Student: A phenylalanine in a loop, next to a run of helix rich in glutamates, stands out in this site on a DUF3969 family protein from Erysipelotrichia. The binder is a nanobody, and both chains are numbered sequentially, without an antibody numbering scheme.

Target: MVIPKQFEGLQDLEAMLLTSILGTFVALSEDLISFRQAESYWLSDLTADLFEEMNLSEEIVNILHEGIRLKELIEFGNIYYDAIDKLIHDCKSLIANYYTEYQQEEESTFSSLLN

Starting nanobody: QVQLVESGGGSVQAGGSLRLSCAASGNTSNIWLIGWFRQAPGKEREGVAALEIADGKAYYADSVKGRFTVSLDNAKNTVYLQMNSLKPEDTALYYCAAFIDLSYSYSVPRSESLYWGQGTQVTVSA

Predicted structure:
């Protein structure tokens, strides 16, 4: 079911969380932080449990699950970095979609007011 | 829903060889990588070897390069780990794992994004 959209506080929160998680993936991809540091920031079971309890979107939860399993790829060199690059692109796509939906809601609201 | 069954473990003397098998069943069409991992007593689980299913490209941890070979039999949905020149430090419980290709437009529970076998013991005596 599609709810007519004004951006709500939860959607703004998701965009902010995606931006922070994107920063963590970029830092991992450039070896600026260790995977252990990324776990302490975002990539842990605790974070995934919290996001599910908050009923955040399926897409951000999936990005977390893929991020958490990166730990198992560390020894495999190129695969680890390729997986991080995919997650970076996925985060960017979701952030871009957020702005697209926000702009559509503003245009719809403005058009409705002008009648 | 993927099930993985490892086999081929056992005891050998140093310098010997073993071949492990990882047979995959269930919905295997979304598996993009199968990896072999091992855990020795008192140590963390570590990656050993991995195989990309589409390309057949193989990857190895530095500690096993030149001694271990991973391969795929598509007809049997089975990945093999050939272990040669075995050393006592190779003693561990060996697991295979299947990495599922995730679309971010679909929700996938954590238990369905990465599947593990039950493990097979490899013991290498001096």

How do the two meet?

Tutor: Every structure and binding effect we discuss is a computed prediction, with no measurement behind it. That phenylalanine, the target's Phe76, rests against the nanobody's Phe37 and Ala50. The target's Ile79 meets binder Trp32, Leu33 and Tyr59, and its Glu72 forms a salt bridge with binder Arg45. CDR3 lies along the helix carrying target Glu66 and Arg69. Each step is compared with the incumbent, the best design so far.

Student: What does Ser113Lys do in the binder's CDR3?

Tutor: Predicted binding is much weaker. Ser113 only grazes the target's His65 and Arg69, and with lysine no reliable pose emerges. A long, positive side chain may be crowded here, or repelled by Arg69.

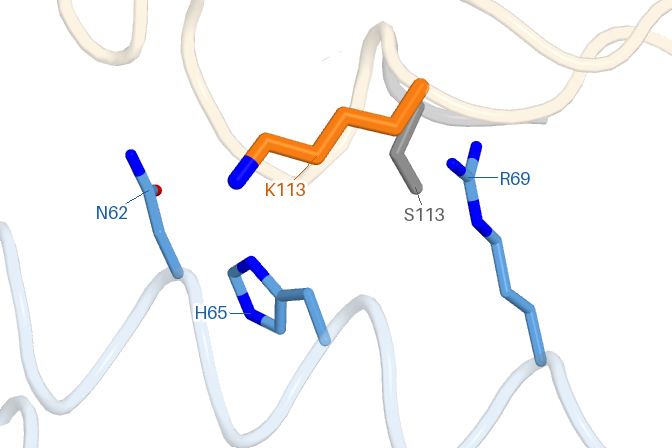
Ser113Lys is overlaid on the earlier pose near target Asn62, His65 and Arg69, with the old side chain gray, the new one orange and target residues blue. Each close-up shows one of several predicted models, with close polar atoms joined by dashes; a bond that most other predictions lack is treated as absent in the text.

Student: And Leu33Val in CDR1, together with Ser113Ala?

Tutor: Predicted binding is about the same, so the starting design stays. Valine keeps leucine's contact with target Ile79, and Ala113 makes a backbone hydrogen bond to target Arg69. Binder Glu52 also comes near the like-charged target Asp82. As a pair, these smaller side chains seem tolerated.

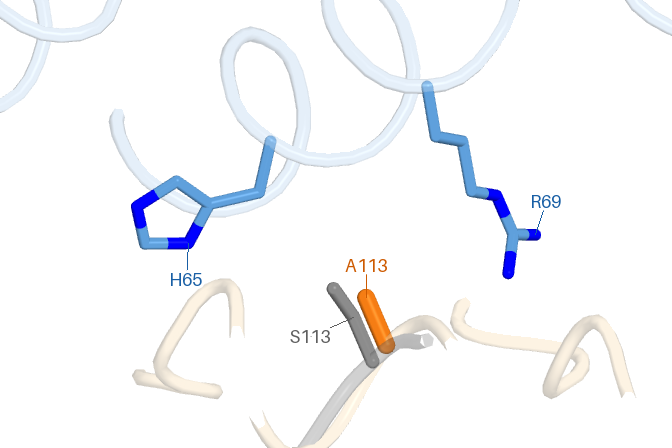
Ser113Ala is shown with target His65 and Arg69.

Student: How about Phe99Tyr with Ser113Gly, both in CDR3?

Tutor: That variant is expected to be a far weaker binder. Phe99 lies against target Glu72 and Leu73, but the variant has no dependable placement. The added hydroxyl might fit poorly, or glycine might loosen the loop; the pairing leaves both possibilities open.

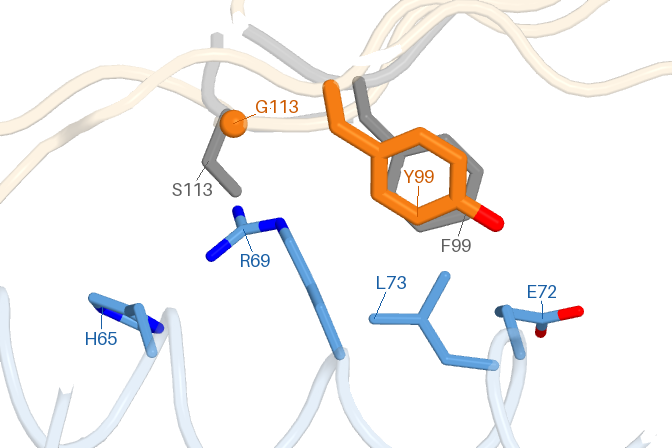
Phe99Tyr and Ser113Gly appear with target His65, Arg69, Glu72 and Leu73.

Student: What comes of Trp32Asp in CDR1 plus Tyr104Asn in CDR3?

Tutor: The predicted effect is strongly negative. In the incumbent, Trp32 covers target Ile79 and Tyr104 leans on target Glu59 and Leu94. With both rings replaced by small polar groups, the complex is no longer confidently modelled. Lost hydrophobic surface is a plausible cause, though neither mutation is isolated.

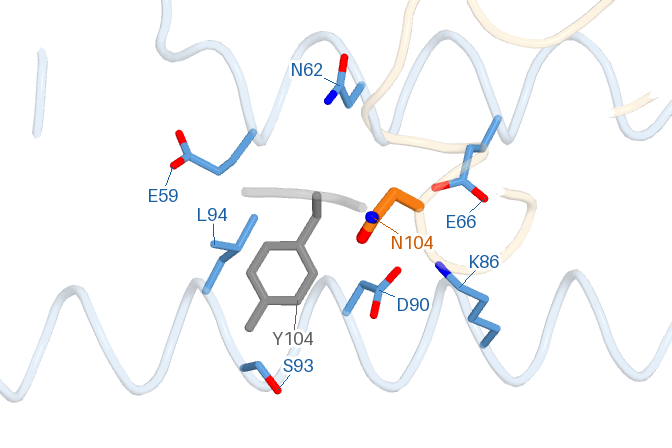
Tyr104Asn is overlaid on the earlier pose, with target residues including Glu59 and Leu94.

Student: Does Tyr59Leu, in CDR2, make a difference?

Tutor: The predicted effect is roughly neutral, and the incumbent remains. Tyrosine touches target Ile79, while leucine reaches Phe76 and Asn78 as well. Binder Lys57 gains a salt bridge to target Asp82, though binder Glu52 approaches that same acid. The position apparently accepts an aliphatic side chain, and extra contacts need not add up to a gain.

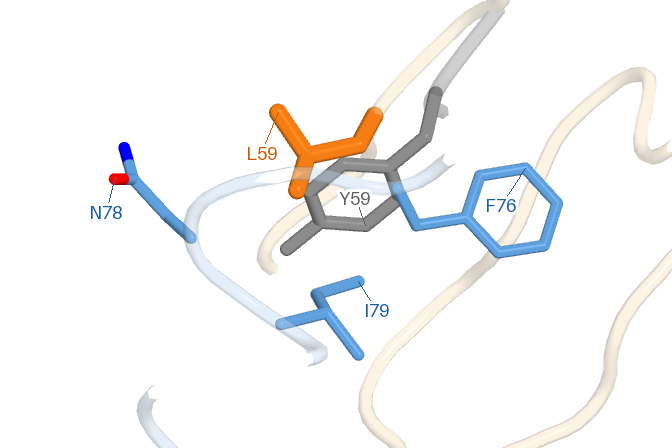
Tyr59Leu is shown beside target Phe76, Asn78 and Ile79.

Student: What about Phe99Asp?

Tutor: It is predicted to bind far more weakly, and it has no trustworthy pose. Aspartate removes the ring that lies on target Leu73 and Glu72, and would bring a negative charge close to that glutamate. Both changes probably hurt.

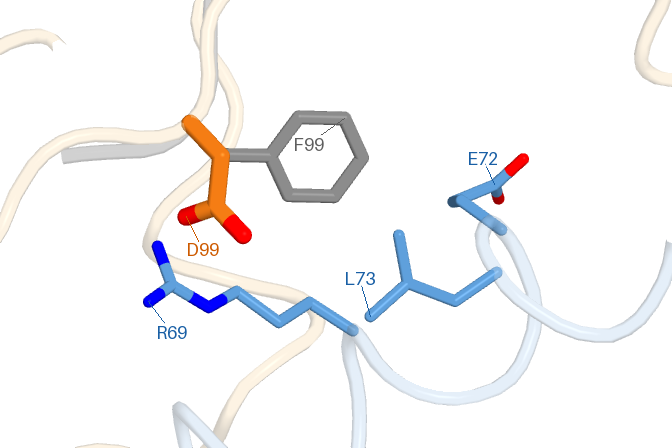
Phe99Asp is overlaid on the earlier pose by target Arg69, Glu72 and Leu73.

Student: And Leu102Phe with Arg110Gly, both in CDR3?

Tutor: Predicted binding is weaker. Phenylalanine keeps leucine's contact with target Glu66 and adds Asn62, while glycine gives up arginine's light touch on target His65. The nanobody shifts, bringing its Tyr106 against target Glu58. Extra bulk or extra loop flexibility could be responsible, but the contacts don't settle it.

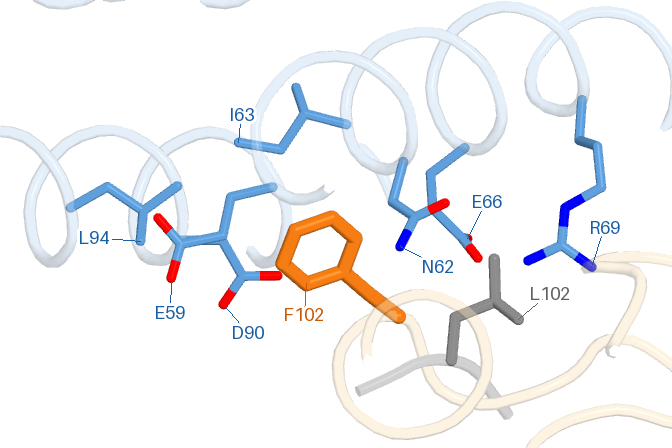
Leu102Phe is shown among target residues including Asn62, Glu66 and Arg69.

Student: How does Leu102Asn fare?

Tutor: The predicted effect is negative, and large. Leucine sits against target Glu66, whereas the asparagine variant finds no convincing pose. Since the two side chains are similar in size, leucine's nonpolar character probably matters. A glutamate has a hydrocarbon stem to lie against, as well as a charge.

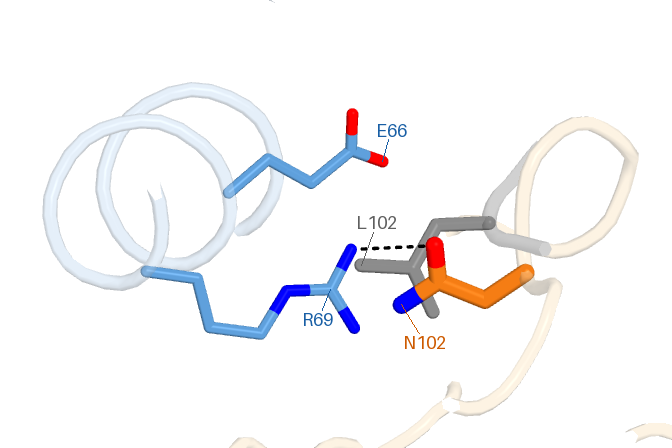
Leu102Asn is shown with target Glu66 and Arg69.

Student: Then Tyr59Met combined with Leu102Asp?

Tutor: This pair is predicted to bind much more weakly. The incumbent's contacts, Tyr59 with target Ile79 and Leu102 with target Glu66, give way to an uncertain placement. I suspect the aspartate, which would face another acid at a position that already takes asparagine badly, but methionine's share is unknown.

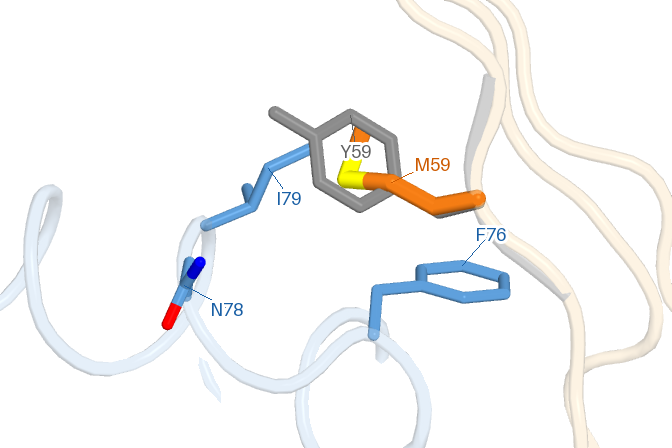
Tyr59Met is overlaid on the earlier pose near target Phe76, Asn78 and Ile79.

Student: What happens with Ser103Lys and Leu114Phe in CDR3?

Tutor: The result is expected to be a weaker binder. Ser103 brushes target Asn62, while lysine holds no lasting contact. Leu114 lies against both Arg69 and Glu72 of the target, and phenylalanine keeps only Arg69. The rigid ring may fit less well, although either mutation could carry the cost.

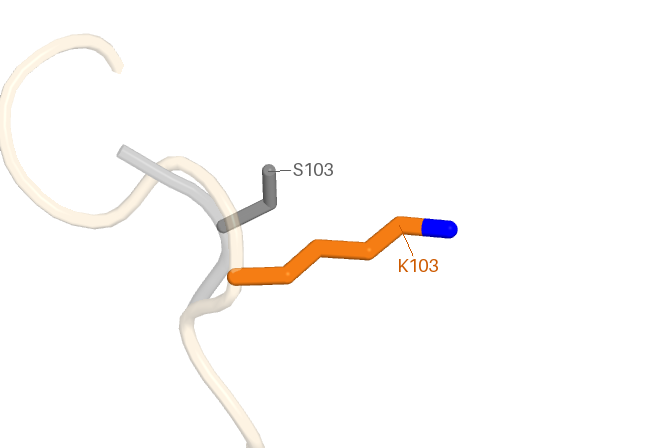
Ser103Lys is shown with the old binder laid onto the new pose and no target residue close enough to draw.

Student: Suppose Leu114Phe is paired with Arg110Lys instead?

Tutor: Predicted binding is far weaker. Arg110's slight contact with target His65 and Leu114's contacts with Arg69 and Glu72 have no counterpart, because the variant cannot be placed reliably. Phenylalanine is common to two unfavorable pairs, which casts suspicion on it without isolating it.

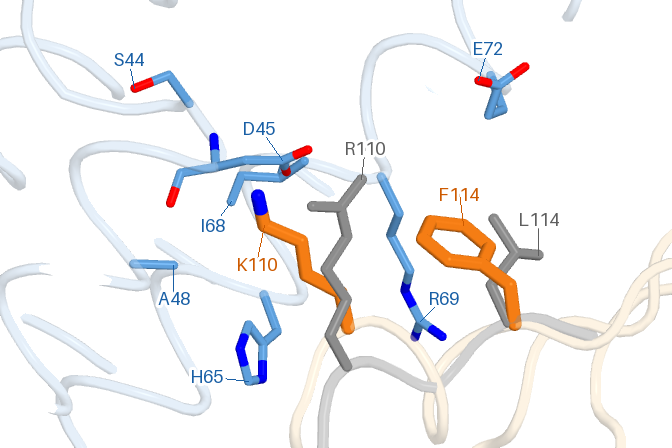
Arg110Lys and Leu114Phe are overlaid on the earlier pose, with target residues including His65, Arg69 and Glu72.

Student: What is the outcome for Phe99Thr?

Tutor: It is predicted to bind more weakly, though the drop is smaller than with aspartate. Again the pose is uncertain. Threonine avoids the negative charge but is probably too short to cover target Glu72 and Leu73 as the ring does.

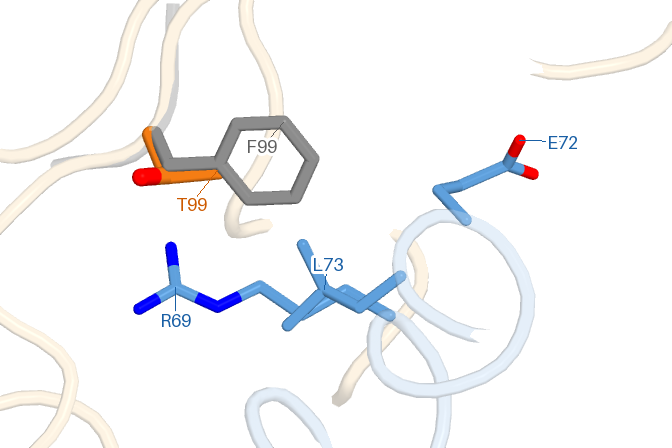
Phe99Thr is overlaid on the earlier pose beside target Arg69, Glu72 and Leu73.

Student: And Leu33Tyr?

Tutor: The predicted effect is sharply negative. Leucine rests on target Ile79, and with tyrosine no credible pose is found. Given that valine is tolerated in an earlier pair, this spot seems to suit a compact aliphatic side chain better than a large ring with a polar tip.

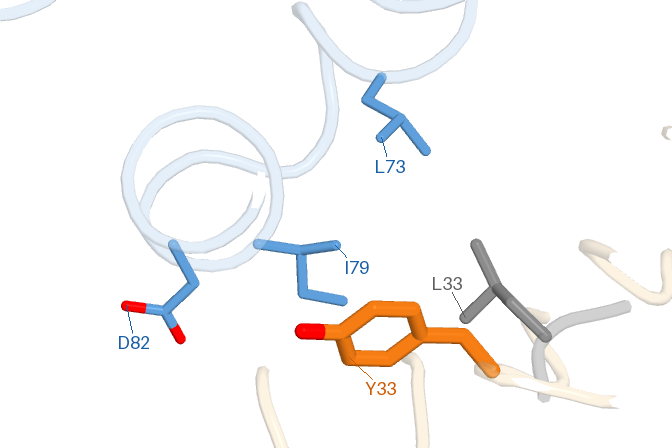
Leu33Tyr is shown with target Leu73, Ile79 and Asp82.

Student: What does Arg110Ala do?

Tutor: Predicted binding is stronger, and this variant becomes the incumbent. Arginine only skims target His65, and alanine has no steady contact at this stage. Elsewhere, binder Ser113 settles against target Arg69 and binder Glu52 against Ile79, although binder Glu46 nears the like-charged target Glu75. Removing a long, positive side chain may let the loop seat better. The earlier glycine also removes it, but is more flexible and comes with a second mutation.

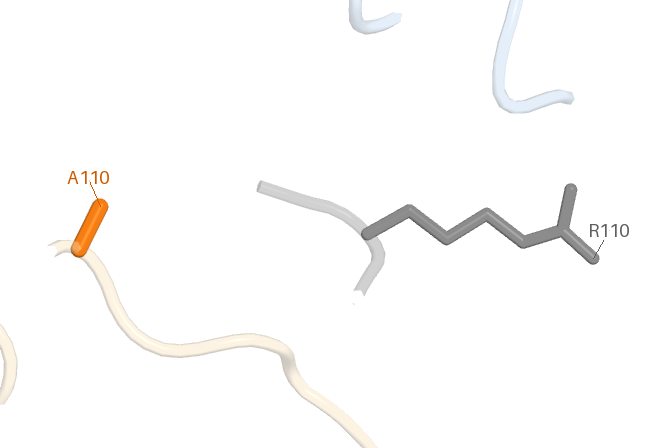
Arg110Ala is shown with the old binder laid onto the new pose and no target residue within drawing range.

Student: With Ala110 carried forward, what about Tyr104Val and Ser111Lys in CDR3?

Tutor: The variant is predicted to bind more tightly, so both mutations join the incumbent. Tyr104 already lacks steady contact in the Ala110 design, and valine makes none either. Lys111 lightly touches target Asn62 and His65, where serine has no stable contact. Binder Glu112 gains a salt bridge to target Arg69, which loses its contacts with binder Phe99 and Ile100, and the Glu46 approach to target Glu75 disappears. The benefit may come from a rearranged loop, and neither mutation can take sole credit.

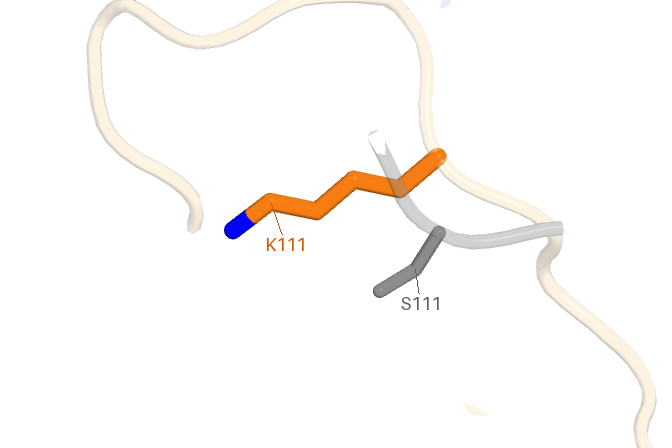
Ser111Lys is shown with no target residue near enough to draw.

Student: How does Leu114Arg do on that background?

Tutor: It is expected to be a weaker binder, so the incumbent stands. Leucine rests on target Arg69. Arginine keeps that contact and adds salt bridges to target Glu66 and Glu72, but places its charge beside Arg69. The pose moves, and binder Trp32 loses the contacts it now has with target Leu73 and Ala83. Those costs may outweigh the salt bridges.

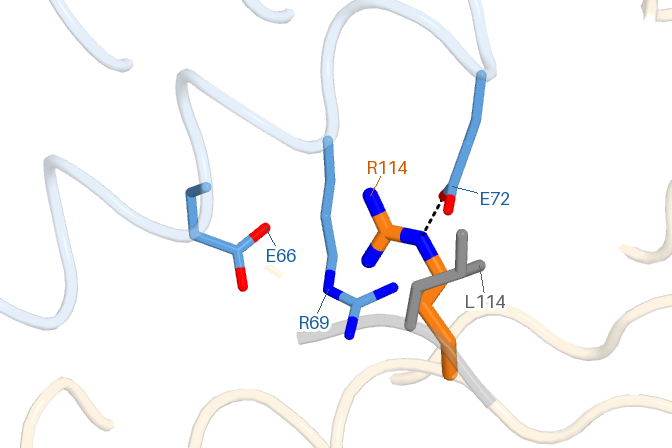
Leu114Arg is shown with target Glu66, Arg69 and Glu72.

Student: And Ile100Asn in CDR3?

Tutor: The predicted effect is negative. Isoleucine has only a glancing contact with target Glu66, while Asn100 makes a backbone hydrogen bond to target Arg69. Yet the nanobody shifts much as it does with Arg114: its Trp32 leaves target Leu73 and Ala83, and its Glu46 nears target Glu75. Isoleucine may help hold the loop in shape.

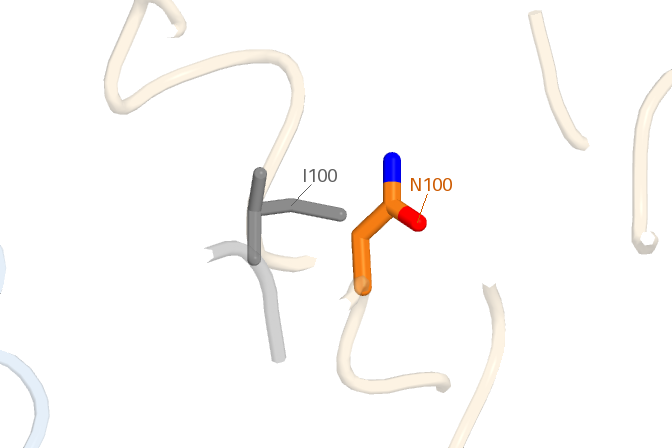
Ile100Asn is shown with no target residue close enough to draw.

Student: What about Leu33His together with Leu114Phe?

Tutor: Predicted binding is much weaker. Leu33 contacts target Ile79 and Leu114 contacts target Arg69, but with rings at both positions the placement becomes unreliable. That agrees with earlier results at each position, without showing which mutation matters more.

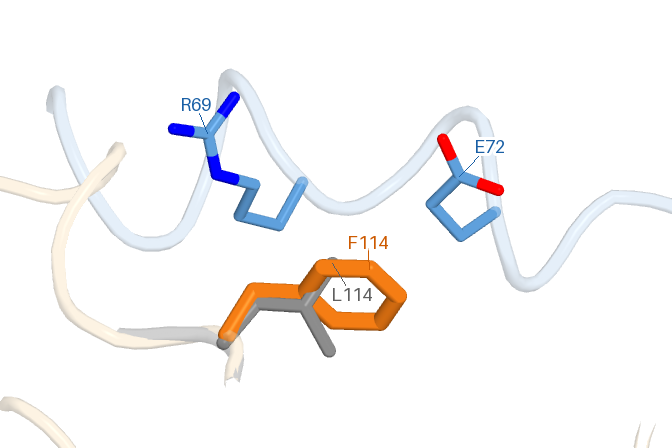
Leu114Phe is overlaid on the earlier pose near target Arg69 and Glu72.

Student: Which design comes out best overall?

Tutor: The one carrying Tyr104Val, Arg110Ala and Ser111Lys. It is predicted to bind far more tightly than the start, with moderate confidence in the modelled interface.

Its sequence: QVQLVESGGGSVQAGGSLRLSCAASGNTSNIWLIGWFRQAPGKEREGVAALEIADGKAYYADSVKGRFTVSLDNAKNTVYLQMNSLKPEDTALYYCAAFIDLSVSYSVPAKESLYWGQGTQVTVSA

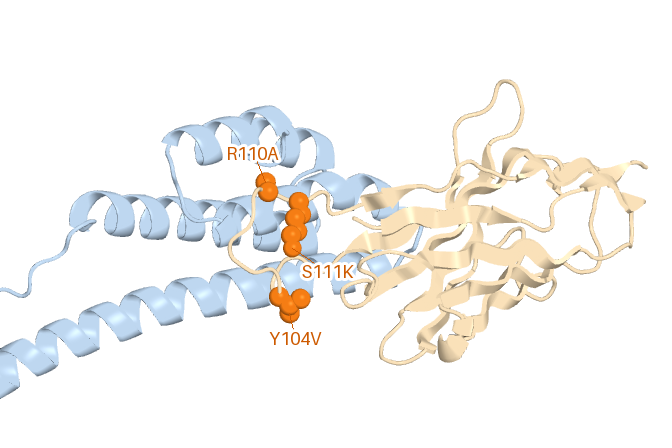
The whole final complex has the target in pale blue, the binder in pale orange and the side chains that differ from the start as orange spheres.

Student: So what does this target want from a binder?

Tutor: The predictions favor nonpolar side chains at the main packing positions, even beside charged target residues. That means the binder's Phe99 over target Glu72 and Leu73, Leu102 against Asn62 and Glu66, and Leu114 on Arg69. Target Ile79 suits a compact aliphatic residue at binder position 33, with tyrosine or leucine at 59. Keeping binder Trp32 on target Leu73 and Ala83, and isoleucine at 100, also appears useful.

Near target His65, the predictions favor small residues at binder positions 110 and 113; in the final model both Ala110 and Ser113 lie against it. Val104 and Lys111 are favored as a pair. Salt bridges join binder Arg45, Asp101 and Glu112 to target Glu72, Lys86 and Arg69 respectively, and binder Phe37 and Ala50 cover Phe76, though no step mutates these five.

The predictions argue against small polar or acidic residues at binder positions 99 and 102, rings at 33 and probably 114, and positive charges at 113 or 114 next to target Arg69. They also disfavor gaining a hydrogen bond or salt bridge at the price of the existing hydrophobic packing.